The starting design is a nanobody that sits against a largely helical face of 7,8-dihydroneopterin aldolase from Betaproteobacteria.

Target sequence: MRTAVRLKGLQLYAYHGLIAEERSLGQRFIFDVSCQLSEVCSHDDDQLQHSVGYDTLAEGISNISASEKFNTLEALAEAIARLLLFRHAAIESIDVSVTKHSPPMPFISEAASVEVSLGRAEMSRAS

Starting nanobody: EVQLVESGGGVVQPGGSLRLSCVASRIIYFYAGTAWYRQTPGNQRDWLATIYSSGSTDYADSVKGRFTVSRDNAKNTVYLQMNSLRPEDTALYYCRDEVLKYWGQGTLVTVSS

The predicted pose of the binder on its target:
């Protein structure tokens, strides 16, 4: 049995970006997370120890977004993916999406978004 | 901003022991995963050990049985206990936050007779 846990549309005000105005004034970011869990035969024990709670996903994202200022959405999304994989042994792979509405650029667009996909086996070590 | 500070390096005779410390300025990401690496001149950094938020540990084959990683959450500190030290263990030792990939400044360990 394959099981996925998703947190969709978490909105946080934060200060990520390369542009000085982004880093001083901040903006709203939207986070979407999809966790593929380790394969199990059933969920009969009805316990979170083989799963992951939606509140713990939101807490992890909120903590990293509040504690750090990232220059790029790619770095932010990777940090979230690594944090959640390190914290939750039940997650086999994760997809993290970070979205800016009305990105500060000389073009008119609804949003700019980055998605990172990371598996437990793919977490790199410096060598 | 996260800062990692290693300490406890020094000079020790072969067969001796040292305990390295890694203190982080921020607690939130330190406990998710912390690793120790070492580097000799002209070489890339070699991974040694990782401690995860669960308390689980993982070790490189070259140091299994001699090195032990542990942490003290109250002190926001990760330790590397190094026993049965050999001259080839002489290196700069770094801790790294595995979430943000931040490095410490390094602490020098010299093992010489």
């Amino acid at each position: 049995m394959r099981t996925a846990v998703r947190l969709k549309g978490l909105q946080l005000y934060a200060y990520h970006g390369l542009i000085a105005e982004e880093r001083s004034l901040g903006q709203r970011f939207i986070f979407d997370v999809s966790c593929q869990l380790s394969e199990v035969c059933s969920h009969d024990d009805d316990q979170l120890q083989h799963s992951v709670g939606y509140d713990t996903l939101a807490e992890g994202i909120s903590n990293i977004s509040a504690s750090e200022k990232f220059n790029t959405l790619e770095a932010l999304a990777e940090a979230i993916a690594r944090l959640l994989l390190f914290r939750h042994a039940a997650i086999e792979s994760i997809d993290v999406s970070v979205t800016k509405h009305s990105p500060p650029m000389p073009f008119i667009s609804e949003a700019a978004s980055v998605e990172v996909s990371l598996g437990r086996a793919e977490m790199s070590r410096a060598s | 901003e996260v800062q990692l500070v290693e300490s406890g390096g020094g000079v020790v005779q072969p067969g001796g022991s040292l305990r390295l410390s890694c203190v982080a300025s921020r607690i939130i990401y330190f406990y998710a995963g912390t690793a120790w690496y070492r580097q000799t001149p002209g070489n890339q950094r070699d991974w040694l050990a990782t401690i995860y938020s669960s308390g689980s540990t993982d070790y490189a084959d070259s140091v299994k049985g001699r090195f032990t990683v542990s942490r003290d959450n109250a002190k926001n500190t990760v330790y590397l206990q190094m026993n049965s030290l050999r001259p080839e263990d002489t290196a700069l030792y770094y801790c790294r936050d595995e979430v943000l990939k931040y490095w410490g400044q390094g602490t020098l360990v010299t093992v010489s007779s």

Numbering runs sequentially along each chain, without an antibody scheme. Every structure and effect here is a computed prediction, untested by experiment.

The binder's CDR1 lies along target residues Asn63 to Glu68, and its CDR2 meets target Phe86 and Arg125. CDR3 spans target Ile64, Glu68, Phe70, Leu83 and Phe86 and forms salt bridges with target Glu78 and Arg82. The framework rests on target Arg125 and Ala126.

All mutations are in the binder. Each mutant is compared with the parent sequence, the best design up to that point.

## Mutant 1

Arg26 in CDR1 hydrogen-bonds to the backbone of target Ser67. What does Arg26Ser do?

Predicted affinity decreases. Ser26 makes no lasting contact, and binder Tyr29 loses its hydrogen bonds to the backbone of target Asn63 and Ile64, along with its packing on target Leu83. The long arginine may help position CDR1 as a whole.

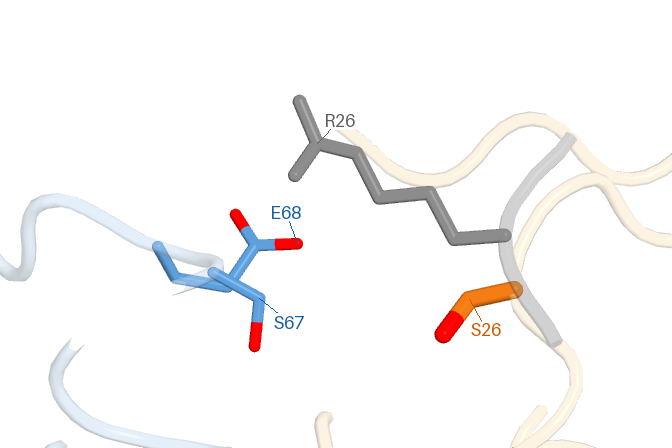
Arg26Ser near target Ser67 and Glu68, with the old side chain gray, the new one orange and target residues blue. In every panel, a dashed line is a polar contact in that particular model; some don't hold up in repeat predictions, and the text doesn't count them.

## Mutant 2

Besides its two hydrogen bonds, Tyr29 packs on target Asn63, Ile64, Ser67, Glu68 and Leu83. Leu100 in CDR3 packs on target Ile64, Glu68 and Phe70. How does Tyr29Glu/Leu100Asn fare?

Predicted affinity decreases sharply, and no reliable binding pose emerges. Both mutations put smaller or more polar groups against partly hydrophobic surface, so either could be responsible.

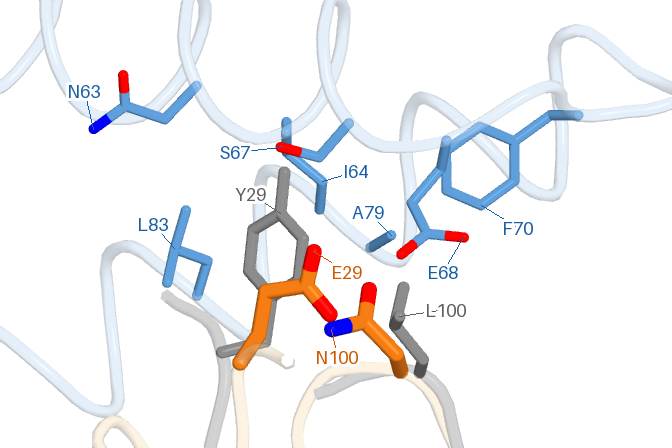
Tyr29Glu/Leu100Asn laid onto the parent's pose, near target Ile64, Glu68, Phe70 and Leu83.

## Mutant 3

Tyr29Phe/Ser53Ile removes the hydroxyl from the ring lying against target Asn63 and Ile64, and enlarges a CDR2 residue that grazes target Phe86 and Arg87. What follows?

The binder shifts, and predicted affinity decreases. Phe29 has no stable partner, while Ile53 packs on target Phe70 and makes a backbone hydrogen bond with target Glu68. Losing the hydroxyl may release CDR1, or the bulkier residue 53 may displace the binder.

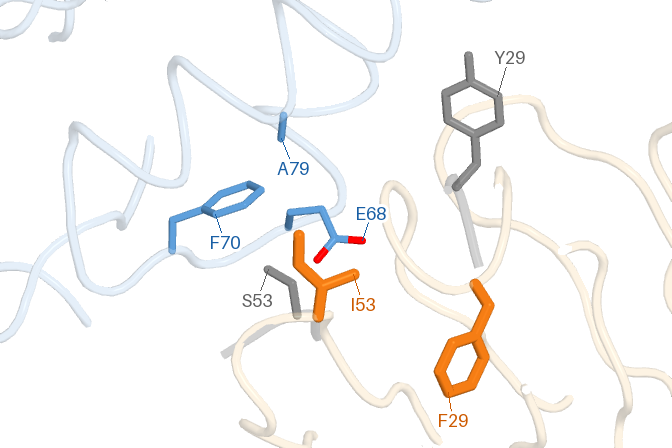
Tyr29Phe/Ser53Ile near target Glu68, Phe70 and Ala79, with the parent laid onto the mutant's pose.

## Mutant 4

Tyr29Ile alone puts a branched hydrocarbon in place of the ring that contacts target Asn63, Ile64 and Leu83. What is the effect?

There is a large decrease in predicted affinity, with no dependable pose. Hydrophobicity seems insufficient here: isoleucine offers neither a flat ring nor a hydrogen-bonding group.

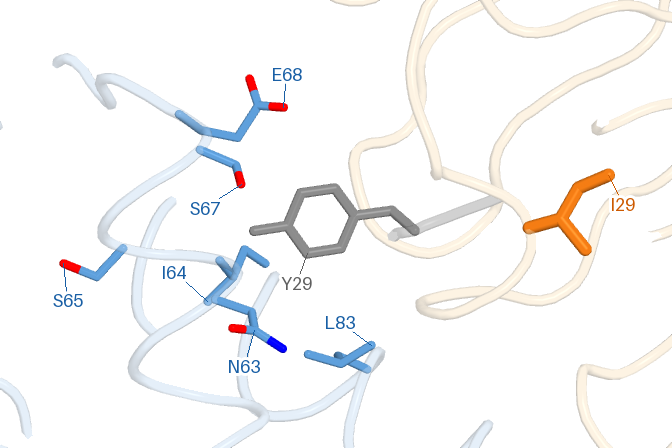
Tyr29Ile laid onto the parent's pose, near target Asn63, Ile64, Ser67 and Leu83.

## Mutant 5

Ile28 in CDR1 brushes target Asn63, Ser67 and Arg87, and Val99 in CDR3 packs on target Leu83. How does Ile28Val/Val99Ile compare?

Predicted affinity is essentially unchanged, so the parent sequence stays. Val28 has no regular contact, while Ile99 reaches target Arg82 and Phe86 as well as Leu83. Both conservative swaps appear tolerated, though a small gain could mask a small loss.

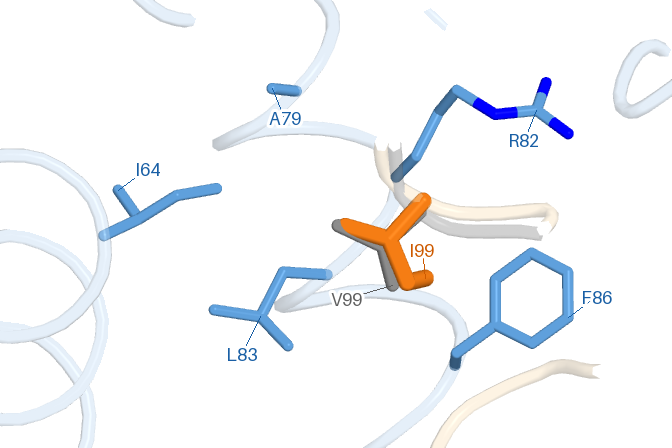
Val99Ile near target Arg82, Leu83 and Phe86.

## Mutant 6

Lys101 in CDR3 forms a salt bridge with target Glu78 and packs on target Arg82, while Tyr29 lies against target Asn63 and Ile64. What happens with Tyr29Leu/Lys101Arg?

Predicted affinity decreases steeply, and the pose becomes uncertain. Arginine keeps the positive charge, whereas leucine shares isoleucine's shortcomings at position 29. That makes leucine the likelier cause, though the two are not separated.

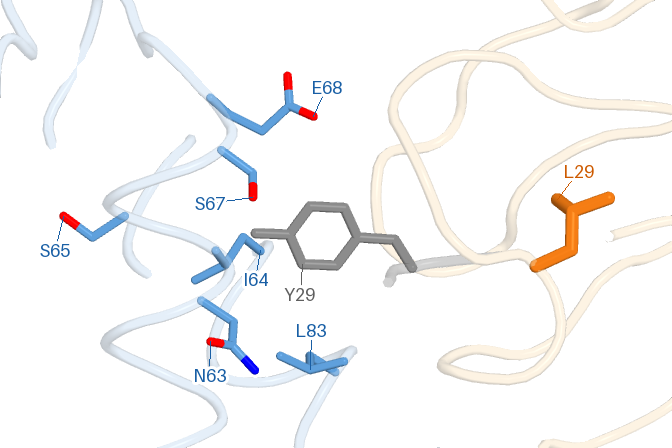
Tyr29Leu laid onto the parent's pose, near target Asn63, Ile64, Ser67 and Leu83.

## Mutant 7

Arg26Leu/Tyr29Glu replaces both CDR1 residues that hydrogen-bond to the target backbone, at Ser67 and at Asn63 and Ile64 respectively. What results?

Predicted affinity decreases. Leu26 loses steady contact and Glu29 only skims target Arg87. Binder Tyr102 gains a hydrogen bond to target Glu68, which binder Leu100 leaves. The new bond probably cannot make up for the loosened CDR1.

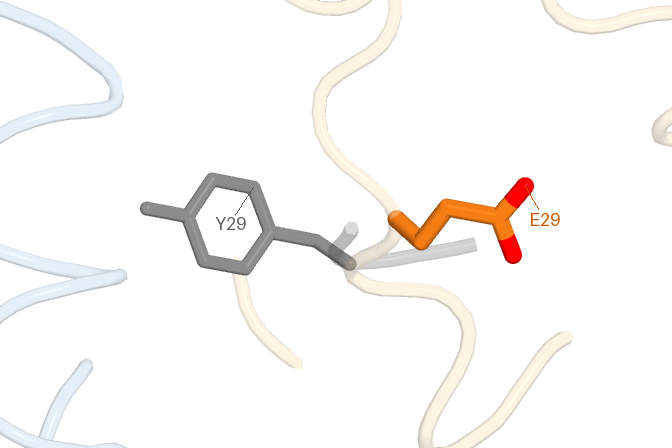
Tyr29Glu, with the parent laid onto the mutant's pose and no target residue close enough to draw.

## Mutant 8

Tyr31 in CDR1 has no steady partner, Lys101 pairs with target Glu78, and Tyr102 in CDR3 just reaches target Glu68. What does Tyr31Asp/Lys101Gln/Tyr102His do?

Predicted affinity increases, and this mutant becomes the parent sequence. Asp31 forms a salt bridge with target Arg87. Gln101 hydrogen-bonds to target Glu78 and still packs on target Arg82, now without a like charge beside it. His102 makes no lasting contact, and binder Arg26 loses its bond to target Ser67. Better charge matching is a plausible reason, but the three mutations share the credit.

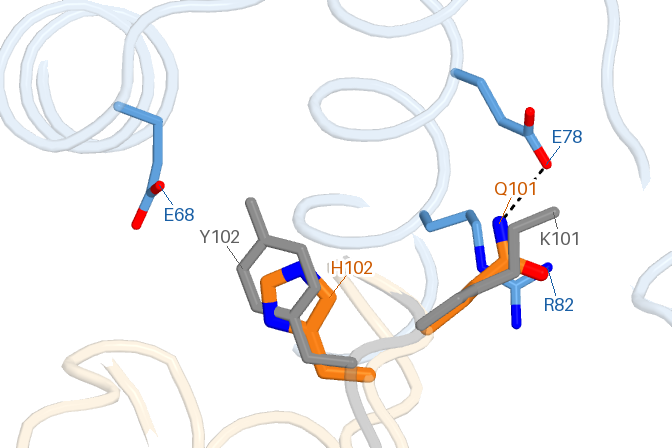
Lys101Gln/Tyr102His near target Glu68, Glu78 and Arg82.

## Mutant 9

Tyr52 in CDR2 packs on target Phe86. How does Tyr52Leu fare?

Predicted affinity holds about level, and the mutation is not kept. Leu52 packs on the same ring, which binder Val99 now also touches. This contact apparently needs hydrophobic bulk more than aromaticity.

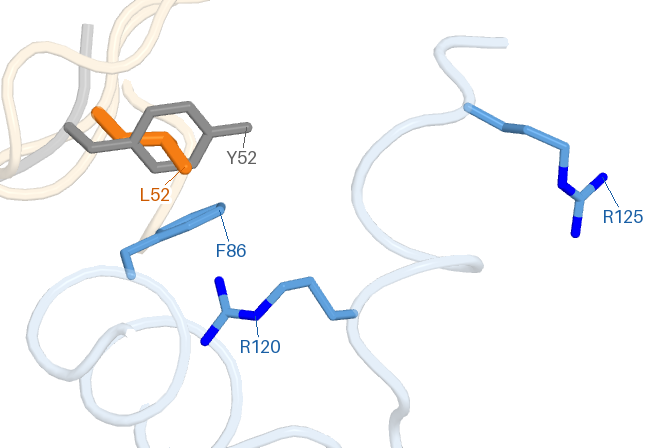
Tyr52Leu near target Phe86, Arg120 and Arg125.

## Mutant 10

In the current parent sequence, Tyr29 hydrogen-bonds to target Ser67 and the backbone of target Asn63 and Ile64, and packs on those two and Leu83. Ser53 packs on target Arg87. What comes of Tyr29His/Ser53Gly?

Predicted affinity increases, and both mutations are carried forward. His29 only lightly touches target Ile64, Ser67, Glu68, Leu83 and Arg87, while Gly53 forms a backbone-to-backbone hydrogen bond with target Phe86. Glycine may let CDR2 approach more closely while histidine preserves a polar ring, but neither is tested alone.

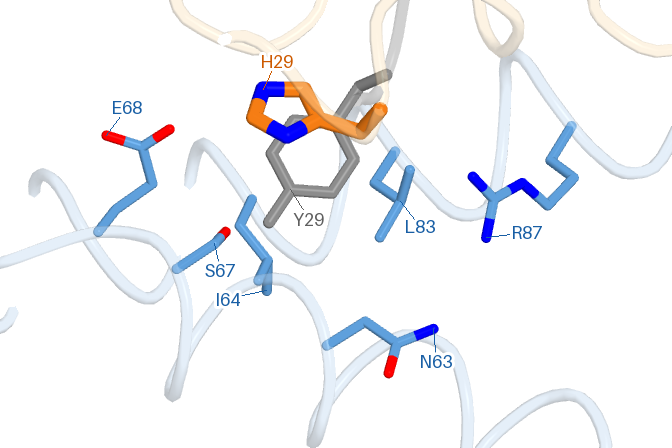
Tyr29His near target Asn63, Ile64, Ser67, Glu68, Leu83 and Arg87.

## Mutant 11

In CDR2, Thr50 grazes target Phe86 and Asp58 forms a salt bridge with target Arg125. What is the effect of Thr50Ser/Asp58Leu?

Predicted affinity barely moves, and the parent sequence stands. Neither new residue holds a contact, but binder Tyr52 gains packing on target Met123 and binder Gln101 a hydrogen bond to target Arg82. The salt bridge may be worth little, or these gains may offset its loss.

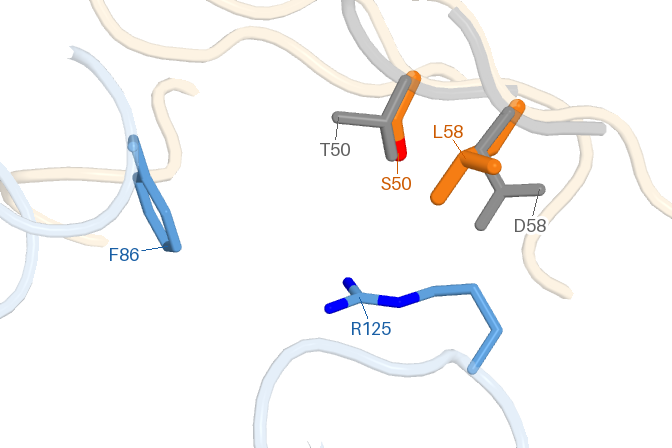
Thr50Ser/Asp58Leu near target Phe86 and Arg125.

## Mutant 12

Ile28 packs on target Ser67, Gly53 bonds to the backbone of target Phe86, and Leu100 packs on target Glu68 and Phe70. How does Ile28Arg/Gly53Trp/Leu100His compare?

Predicted affinity decreases greatly as the pose shifts. Arg28 finds no stable partner, and Trp53 packs on target Arg87 without the backbone bond. His100 keeps leucine's partners and hydrogen-bonds to target Ser67. Tryptophan may push CDR2 away, although any of the three could contribute.

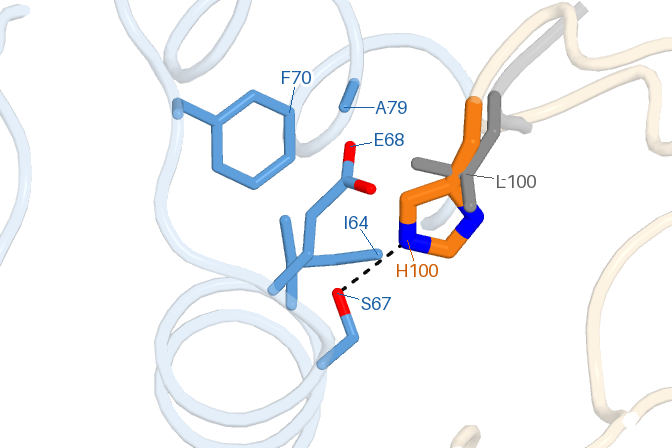
Leu100His near target Ile64, Ser67, Glu68 and Phe70.

## Mutant 13

His29 lightly touches target residues including Ile64 and Arg87. In CDR3, Arg96 sits near the like-charged target Arg82, and Val99 packs on target Leu83. What does His29Arg/Arg96Lys/Val99Asp do?

A large decrease in predicted affinity leaves no trustworthy pose. Aspartate would put a charge against target Leu83, and Arg29 could repel target Arg87. Both are plausible costs, and the part played by Lys96 is unknown.

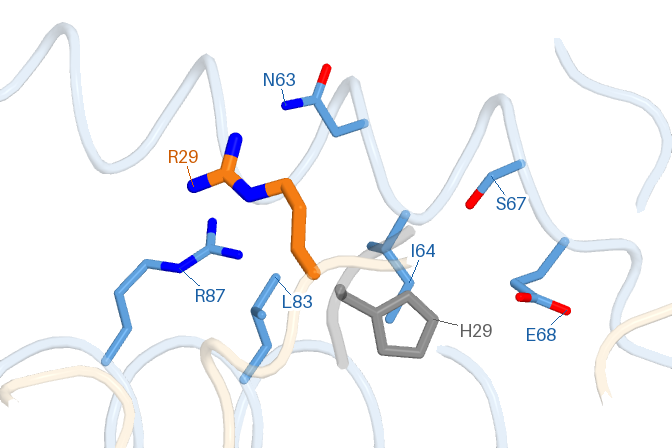
His29Arg laid onto the parent's pose, near target Ile64, Glu68, Leu83 and Arg87.

## Mutant 14

Thr34 in CDR1 has no regular contact with the target. What happens with Thr34Ala?

Predicted affinity increases, making this the new parent sequence. Ala34 has no steady contact either, but nearby binder Ala32 now packs on target Arg87. The effect is probably indirect, with the smaller side chain letting CDR1 settle differently.

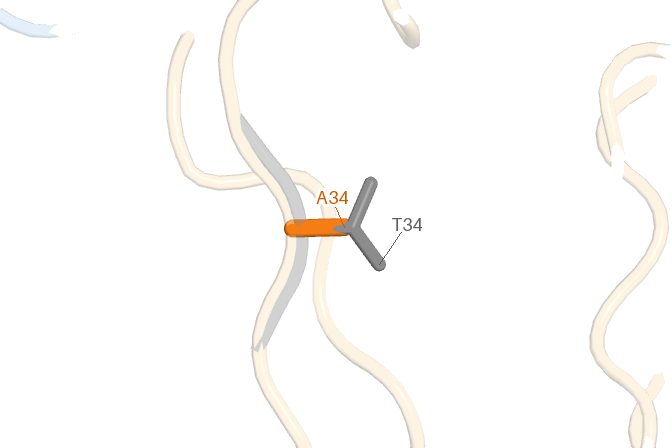
Thr34Ala, with no target residue close enough to draw.

## Mutant 15

Ala32Leu/Leu100Phe enlarges the CDR1 residue against target Arg87 and the CDR3 residue against target Glu68 and Phe70. What follows?

Predicted affinity decreases markedly, and no convincing pose is found. One or both sites may lack room for the extra bulk.

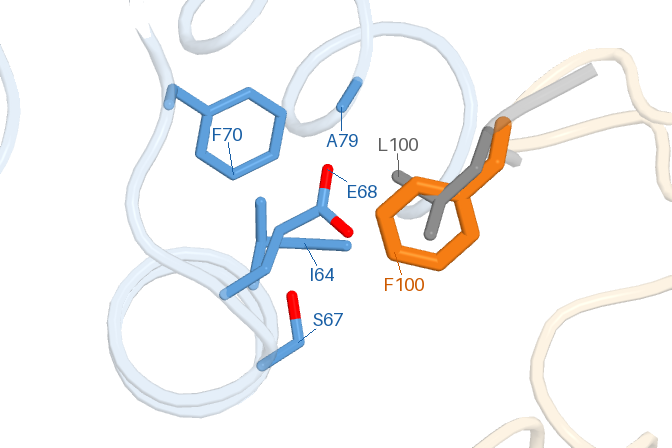
Leu100Phe near target Ile64, Glu68 and Phe70.

## Mutant 16

Leu100Ile changes the branching of the side chain on target Glu68 and Phe70. How does it fare?

Predicted affinity stays about the same, and leucine is retained. Ile100 packs on the same two residues, suggesting that the site accepts either shape at this size and hydrophobicity.

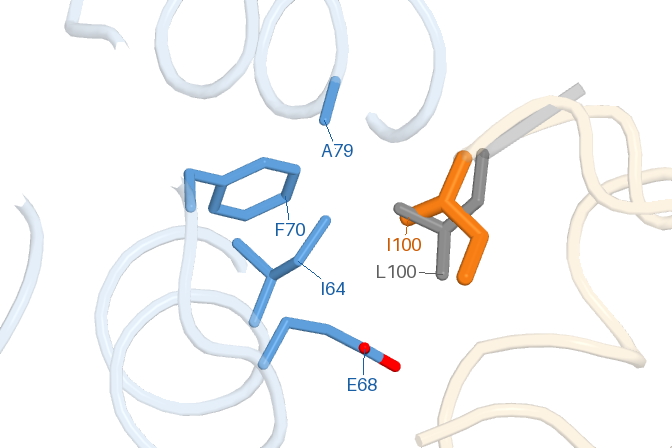
Leu100Ile near target Ile64, Glu68, Phe70 and Ala79.

## Mutant 17

Glu98 in CDR3 forms a salt bridge and a backbone hydrogen bond with target Arg82 and packs on target Phe86. Val99 packs on target Leu83. What is the result of Glu98Gln/Val99Tyr?

Predicted affinity decreases sharply, with no reliable pose. Glutamine removes the charge facing target Arg82, and tyrosine may overfill a space that takes valine or isoleucine. Either could explain the loss.

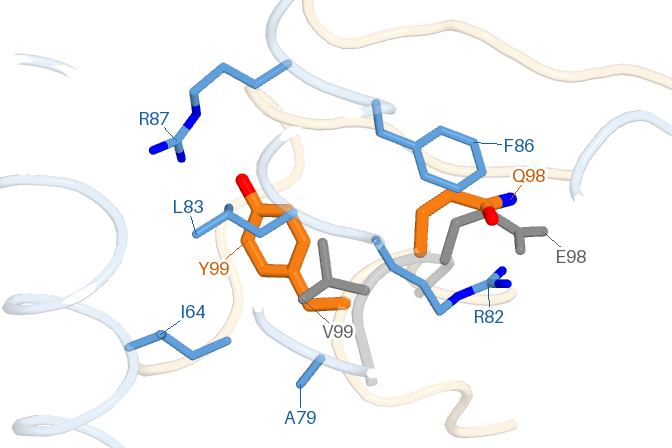
Glu98Gln/Val99Tyr laid onto the parent's pose, near target Arg82, Leu83 and Phe86.

## Mutant 18

Asp31 forms a salt bridge with target Arg87. What does Asp31Gly do?

Predicted affinity decreases. Gly31 has no lasting contact, binder Ala32 leaves target Arg87, and binder Ile28 leaves target Asn63. Binder Arg96 and Trp103 gain packing on target Ala126. This single mutation suggests that the salt bridge helps secure CDR1, though glycine's flexibility may also matter.

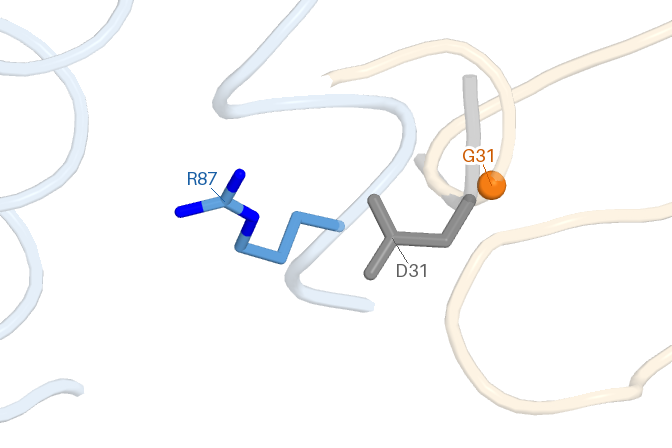
Asp31Gly near target Arg87.

## Mutant 19

Arg26 now only brushes target Glu68. What is the effect of Arg26Ile?

Predicted affinity decreases, so arginine stays. Ile26 has no steady partner and binder Leu100 loses target Glu68, although binder His29 gains packing on target Asn63, and binder Arg96 and Trp103 on target Ala126. Direct contacts explain this poorly. Arginine may shape the loop or attract target Glu68 from a distance.

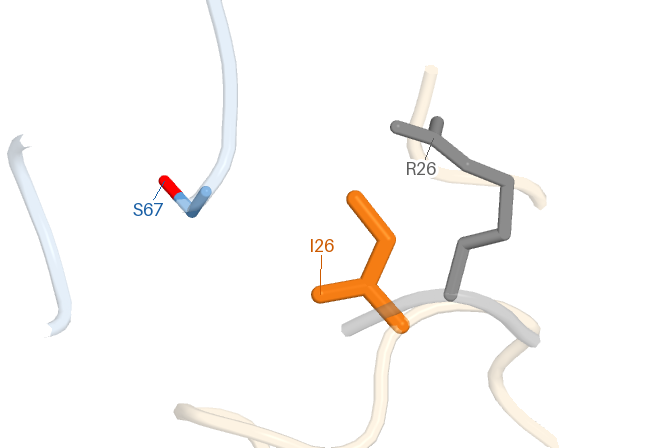
Arg26Ile near target Ser67.

## What the predictions favor

The best design is mutant 14, carrying Tyr29His/Tyr31Asp/Thr34Ala/Ser53Gly/Lys101Gln/Tyr102His. Its predicted affinity is far above that of the starting design, and its interface is modelled with confidence.

Final nanobody: EVQLVESGGGVVQPGGSLRLSCVASRIIHFDAGAAWYRQTPGNQRDWLATIYGSGSTDYADSVKGRFTVSRDNAKNTVYLQMNSLRPEDTALYYCRDEVLQHWGQGTLVTVSS

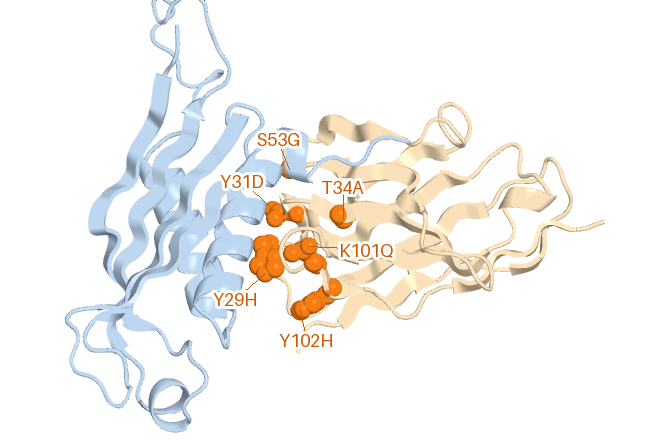
The final complex, with the target pale blue, the binder pale orange and side chains that differ from the start as orange spheres.

The predictions favor a binder that answers the target's charges and covers its hydrophobic patches with modestly sized side chains. Binder Asp31 and Glu98 supply acids for target Arg87 and Arg82, and neutral Gln101 serves target Glu78. Valine or isoleucine at binder position 99 suits target Leu83, leucine or isoleucine at 100 suits target Phe70, and tyrosine or leucine at 52 suits target Phe86.

Binder position 29 does best with a ring that can hydrogen-bond: in the final design, His29 packs on target Ile64 and bonds to target Glu68. Arginine is preferred at binder position 26, and small residues at 32, 34 and 53, where glycine meets the backbone of target Phe86.

The predictions argue against aliphatic or charged residues at binder position 29 and against replacing Arg26 or Asp31. They also disfavor bulk at 32 and 53, large or polar residues at 99 and 100, and loss of the charge at 98, though these last warnings rest on mutants with several mutations at once.